The target is the GGDEF domain of the cyclic di-GMP phosphodiesterase NbdA from Pseudomonas aeruginosa.

Target sequence: KGLAVMFLDLDHFKRINDSLGHDSGDQLLKIVSERIRSVLRDSDVVARFAGDEFCVLADLTQDHEAHILSQRLMQKMKEPIALDGRTLVMTASVGVSLYPNDGEQCEELLKNAGLALHQSKACGRNNAQFFSR

Starting antibody Fv, numbered sequentially along each chain: VH: QVQLVQSGAEVKKPGASVKVSCKASGYTFTGSDINWMRQAPGQGLEWMGWIIPKYDDPTYADKFQGRVTFTLDTSISTAYMELSRLRSDDTAVYYCARAEDDDEPPGNLAIWGQGTLVTVSS VL: DVVMTQSPLSLPVTLGQPASISCRSSQSLVNNSGYNSLHWYLQKPGQSPQLLIYEASNRFSGVPDRFSGSGSGTDFTLKISRVEAEDVGVYYCMQSLNGLLTFGQGTKLEIK

All structures and effects on binding described here are computed rather than measured.

## Mutant 1: Lys54Arg + Asn31Ser

Heavy-chain Lys54 forms a salt bridge with target Glu53, and light-chain Asn31 rests against target Gly124. Replacing them with arginine and serine is predicted to weaken binding, so the starting antibody remains the working design.

Both new residues keep those contacts, but neighboring light-chain Asn32 loses its hydrogen bonds to the backbone of target Cys123. Heavy-chain Asp103 also approaches the like charges of target Asp9 and Asp52. These indirect changes may explain the cost.

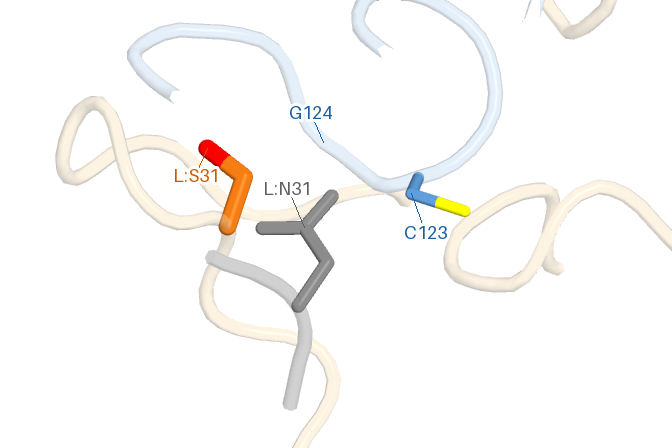
Light-chain Asn31Ser beside target Cys123 and Gly124, with the old side chain gray, the new one orange and target residues blue. Dashes in these pictures mark polar contacts in a single prediction; a bond that most other predictions lack is treated as absent in the text.

## Mutant 2: Pro106Phe

Heavy-chain Pro106, in CDR-H3, touches target Ala122. Phenylalanine here is predicted to strengthen binding and enters the working design.

Phe106 reaches target His118 as well as Ala122, while a backbone hydrogen bond to target Arg125 passes from heavy-chain Asp103 to Asp102. The benefit could come from covering more of the target helix or from freeing the loop of a proline's constraint.

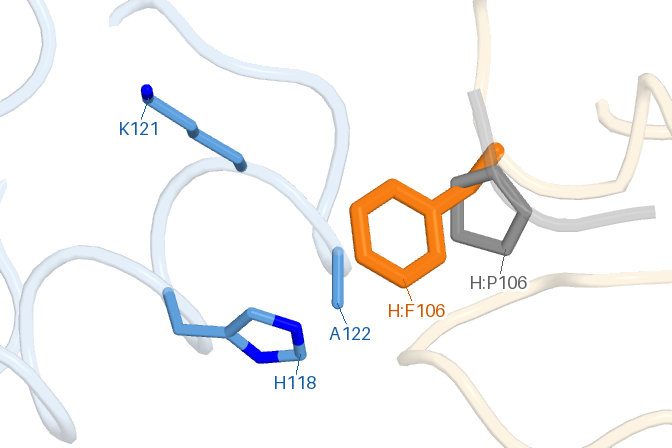
Heavy-chain Pro106Phe with target His118, Lys121 and Ala122.

## Mutant 3: Asp33Val + Asp57Phe

Two heavy-chain aspartates become hydrophobic: Asp33, which hydrogen-bonds to target His118, and Asp57, which lies against target Leu115. The predicted effect is strongly negative, and neither substitution is kept.

The complex cannot be modelled reliably, so its contacts are unknown. Valine's side chain cannot form the bond to His118, which is a plausible cause, although the pair does not isolate it.

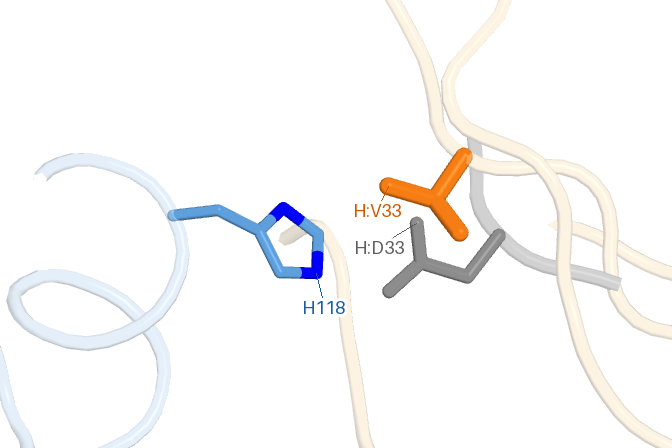
Heavy-chain Asp33Val with target His118.

## Mutant 4: Asp103Glu

Heavy-chain Asp103 sits against target His12 and Lys14. Lengthening it to glutamate leaves predicted binding about the same, and aspartate stays.

Glu103 retains both contacts and comes near the negative charge of target Asp52. The extra reach apparently finds no useful partner.

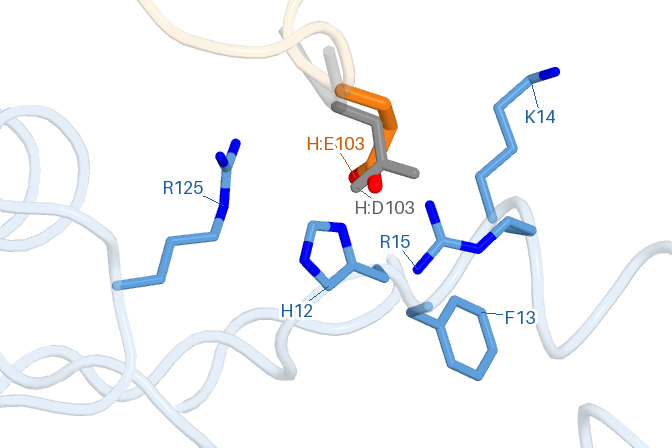
Heavy-chain Asp103Glu with target His12, Lys14 and Arg125.

## Mutant 5: Asp33Ser + Glu104Trp

Serine replaces heavy-chain Asp33, the partner of target His118, and tryptophan replaces heavy-chain Glu104, which only grazes target Arg125. Together they are predicted to weaken binding greatly, and both are discarded.

No dependable binding geometry emerges. Serine may be too short to preserve the histidine bond, and tryptophan may crowd the loop, but there are no contacts to check either idea against.

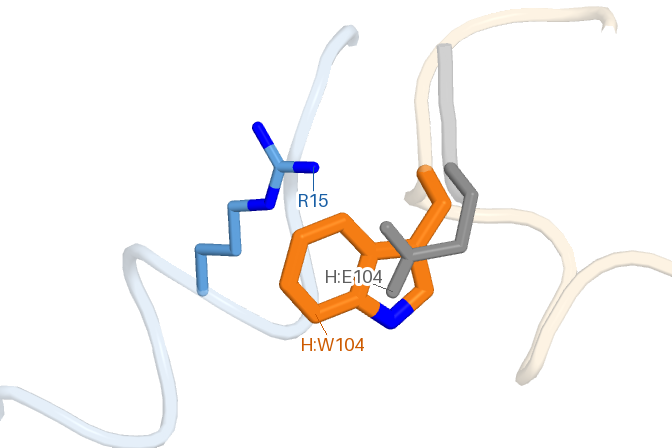
Heavy-chain Glu104Trp with target Arg15.

## Mutant 6: Tyr55Gln

Heavy-chain Tyr55, in CDR-H2, lies across the target's helical residues Lys111, Gly114 and Leu115. With glutamine, the predicted effect is negative, so tyrosine is retained.

Gln55 touches the same residues, but a flexible amide probably covers this surface less well than a broad ring. Elsewhere, light-chain Asn32 loses some contact with target Cys123. A new salt bridge from heavy-chain Asp57 to target Lys111 seems insufficient to compensate.

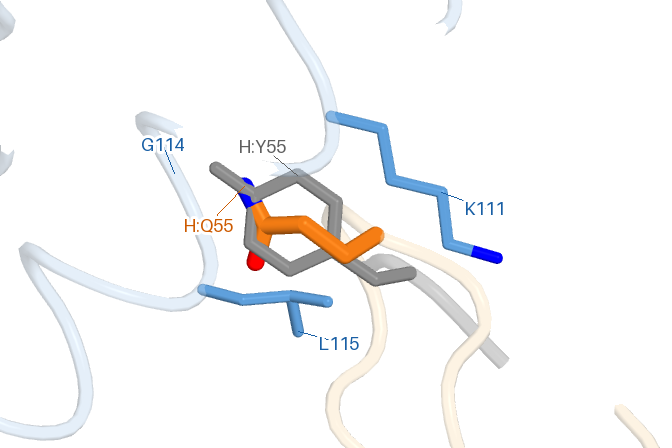
Heavy-chain Tyr55Gln with target Lys111, Gly114 and Leu115.

## Mutant 7: Asp57Tyr + Asn32Ser

Heavy-chain Asp57 contacts target Leu115. Light-chain Asn32, in CDR-L1, hydrogen-bonds to the backbone of target Cys123 and touches target Asn127. Substituting tyrosine and serine is predicted to strengthen binding slightly, and both are carried forward.

Tyr57 still meets Leu115, and its ring may suit leucine better than a carboxylate does. Ser32 preserves the Cys123 bonds and adds others to Asn127 and the backbone of target Arg125, suggesting that a small hydroxyl fits this loop. Either substitution could supply the gain.

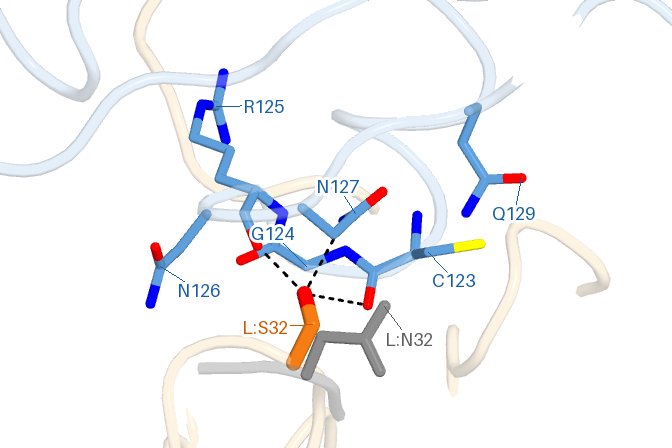
Light-chain Asn32Ser with target Cys123, Arg125 and Asn127.

## Mutant 8: Asp102Glu

Heavy-chain Asp102 hydrogen-bonds through its backbone to target Arg125. The predicted effect of glutamate is neutral, and the working design stands.

The bond persists, although heavy-chain Asp103 loses touch with target His12. An interaction made by the backbone probably depends little on side-chain length.

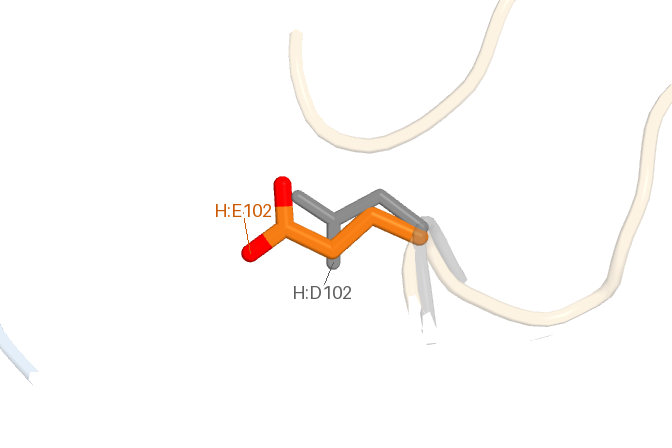
Heavy-chain Asp102Glu, with no target residue near enough to draw.

## Mutant 9: Tyr57His + Phe106Pro

Heavy-chain Tyr57 meets target Leu115, while heavy-chain Phe106 covers target His118 and Ala122. Introducing histidine and restoring proline makes little difference to predicted binding, and neither is adopted.

His57 keeps the leucine contact, whereas Pro106 reaches only Ala122. Heavy-chain Trp50 now touches Ala122 too, and light-chain Asn98 gains a backbone hydrogen bond to target Gln119. These may offset the losses, which include the salt bridge from heavy-chain Lys54 to target Glu53.

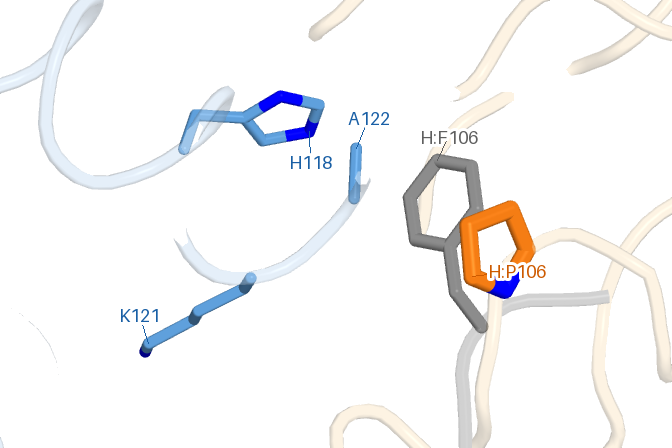
Heavy-chain Phe106Pro with target His118, Lys121 and Ala122.

## Mutant 10: Phe106Pro

This mutant reverts heavy-chain Phe106 alone, removing the ring from target His118 and Ala122. Predicted binding is essentially unchanged, so Phe106 stays.

The His118 contact disappears, and heavy-chain Trp50 and light-chain Asn98 make the same gains as in mutant 9. The advantage of phenylalanine in mutant 2 thus seems to depend on the surrounding sequence, which has since changed.

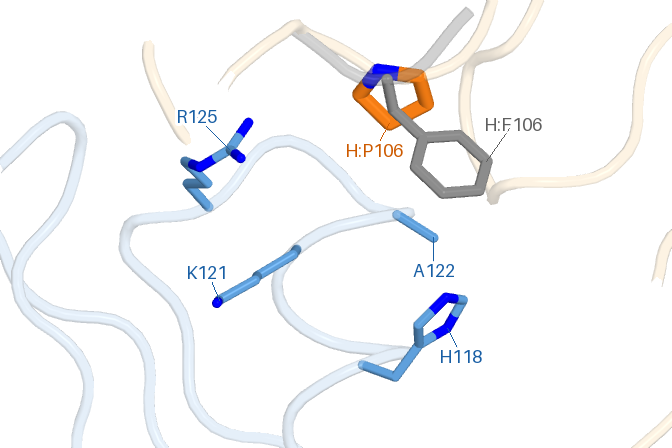
Heavy-chain Phe106Pro with target His118, Lys121, Ala122 and Arg125.

## Mutant 11: Asp33Asn + Asn31Tyr

Heavy-chain Asp33, bonded to target His118, becomes its neutral amide. Light-chain Asn31, next to target Gly124, becomes tyrosine. The pair is predicted to weaken binding sharply and is dropped.

The contacts do not readily explain so large a loss. Asn33 keeps the hydrogen bond, and Tyr31 adds one to the backbone of target Ala122, while CDR-H3 exchanges some partners. Mutants 3 and 5 also remove the charge of Asp33, which suggests that it matters, but a second substitution accompanies it every time.

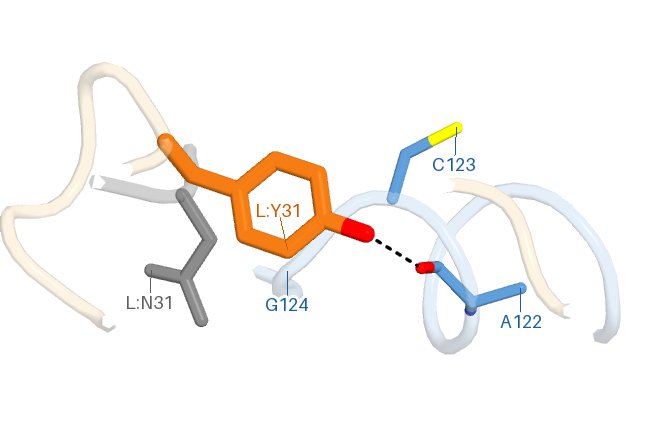
Light-chain Asn31Tyr with target Ala122, Cys123 and Gly124.

## Mutant 12: Phe106Ala + Ser37Val

Alanine replaces heavy-chain Phe106, which contacts target His118 and Ala122. Valine replaces light-chain Ser37, which has no consistent contact with the target. The predicted effect is positive, and both join the working design.

Ala106 touches only Ala122, and Val37 makes no lasting contact. Heavy-chain Asp103 gives up interactions with target His12 and Lys14 and forms a salt bridge with target Lys121, despite nearing target Asp9. Alanine, lacking both phenylalanine's bulk and proline's rigidity, may let CDR-H3 settle more favorably. Valine could also help indirectly, so the credit belongs to the pair.

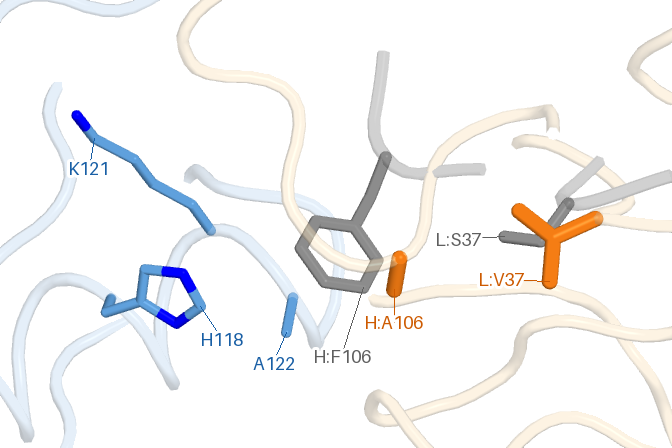
Heavy-chain Phe106Ala + light-chain Ser37Val with target His118, Lys121 and Ala122.

## Mutant 13: Lys54Arg + Ser32Asn

Heavy-chain Lys54 now only brushes target Glu53. Light-chain Ser32 hydrogen-bonds to target Asn127 and the backbone from Cys123 to Arg125. Arginine and asparagine at these sites have a neutral predicted effect and are not retained.

Arg54 forms a salt bridge with Glu53, while Asn32 keeps hydrogen bonds only to Cys123. The gain and loss may cancel, or both may be small.

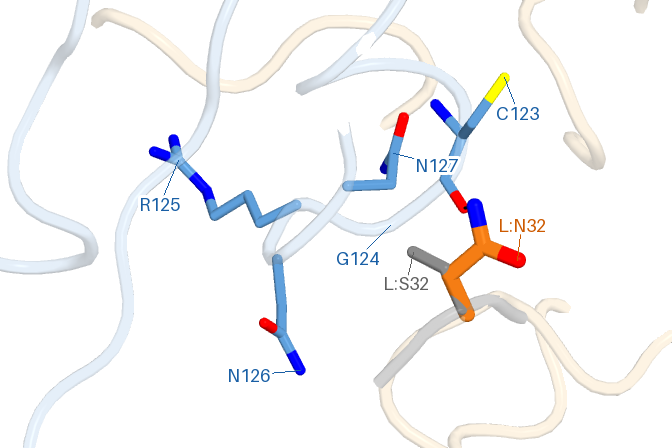
Light-chain Ser32Asn with target Cys123 through Asn127.

## Mutant 14: Tyr57His + Ser32Asn

Histidine replaces heavy-chain Tyr57 at target Leu115, and asparagine replaces light-chain Ser32, which bonds to target Cys123 and the following loop. Binding is predicted to stay about level, and the working design is unchanged.

His57 maintains the leucine contact, and Asn32 again makes fewer hydrogen bonds. New interactions, including a salt bridge from heavy-chain Asp101 to target Arg15, may compensate. Alternatively, serine's extra bonds may be worth little.

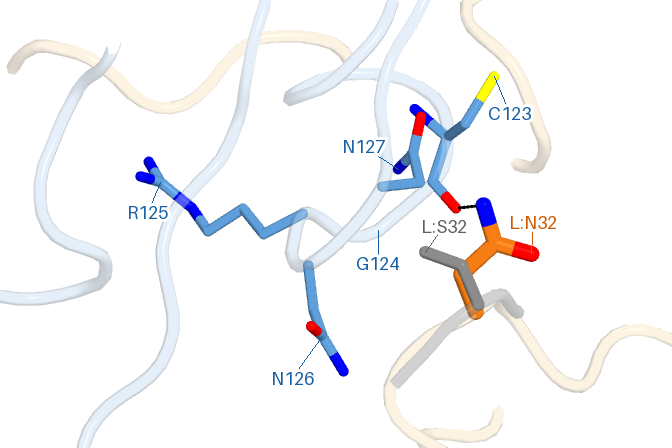
Light-chain Ser32Asn beside the target segment from Cys123 to Asn127.

## What the predictions favor

The best design is mutant 12, which carries heavy-chain Asp57Tyr + Pro106Ala and light-chain Asn32Ser + Ser37Val relative to the start. It is predicted to bind far better than the starting antibody, and its interface is modelled with confidence.

Final sequence: VH: QVQLVQSGAEVKKPGASVKVSCKASGYTFTGSDINWMRQAPGQGLEWMGWIIPKYDYPTYADKFQGRVTFTLDTSISTAYMELSRLRSDDTAVYYCARAEDDDEPAGNLAIWGQGTLVTVSS VL: DVVMTQSPLSLPVTLGQPASISCRSSQSLVNSSGYNVLHWYLQKPGQSPQLLIYEASNRFSGVPDRFSGSGSGTDFTLKISRVEAEDVGVYYCMQSLNGLLTFGQGTKLEIK

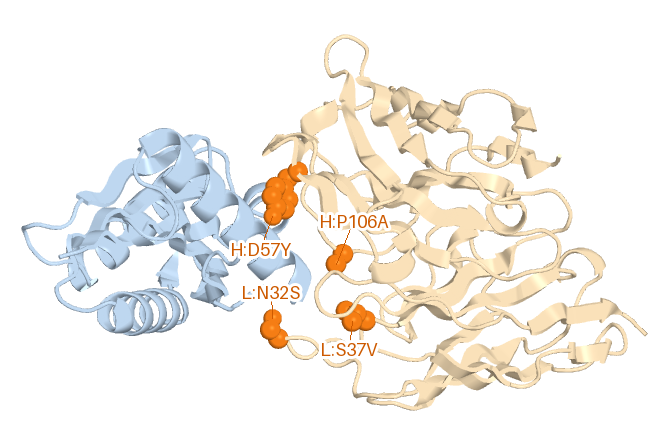
The final complex, with the target pale blue, the antibody pale orange and side chains that differ from the start as orange spheres.

Along the target's helical surface, the predictions favor heavy-chain Tyr55 across Lys111, Gly114 and Leu115, with tyrosine or histidine at heavy-chain position 57. Target His118 is held by heavy-chain Asp33 and the hydrophobic Trp50 and Ile52. In CDR-H3, acidic Asp103 and Glu104 pair with target Lys121 and Arg125, and Pro105 lies against the helix. Heavy-chain position 106 needs no bulk: alanine fares best, in combination with light-chain Val37.

At target Cys123 and the following loop, the predictions favor small polar residues at light-chain positions 31 to 33, with serine or asparagine at 32 bonding to the backbone. They argue against glutamine at heavy-chain position 55 and, on the evidence of paired substitutions only, against replacing light-chain Asn31 or, above all, heavy-chain Asp33.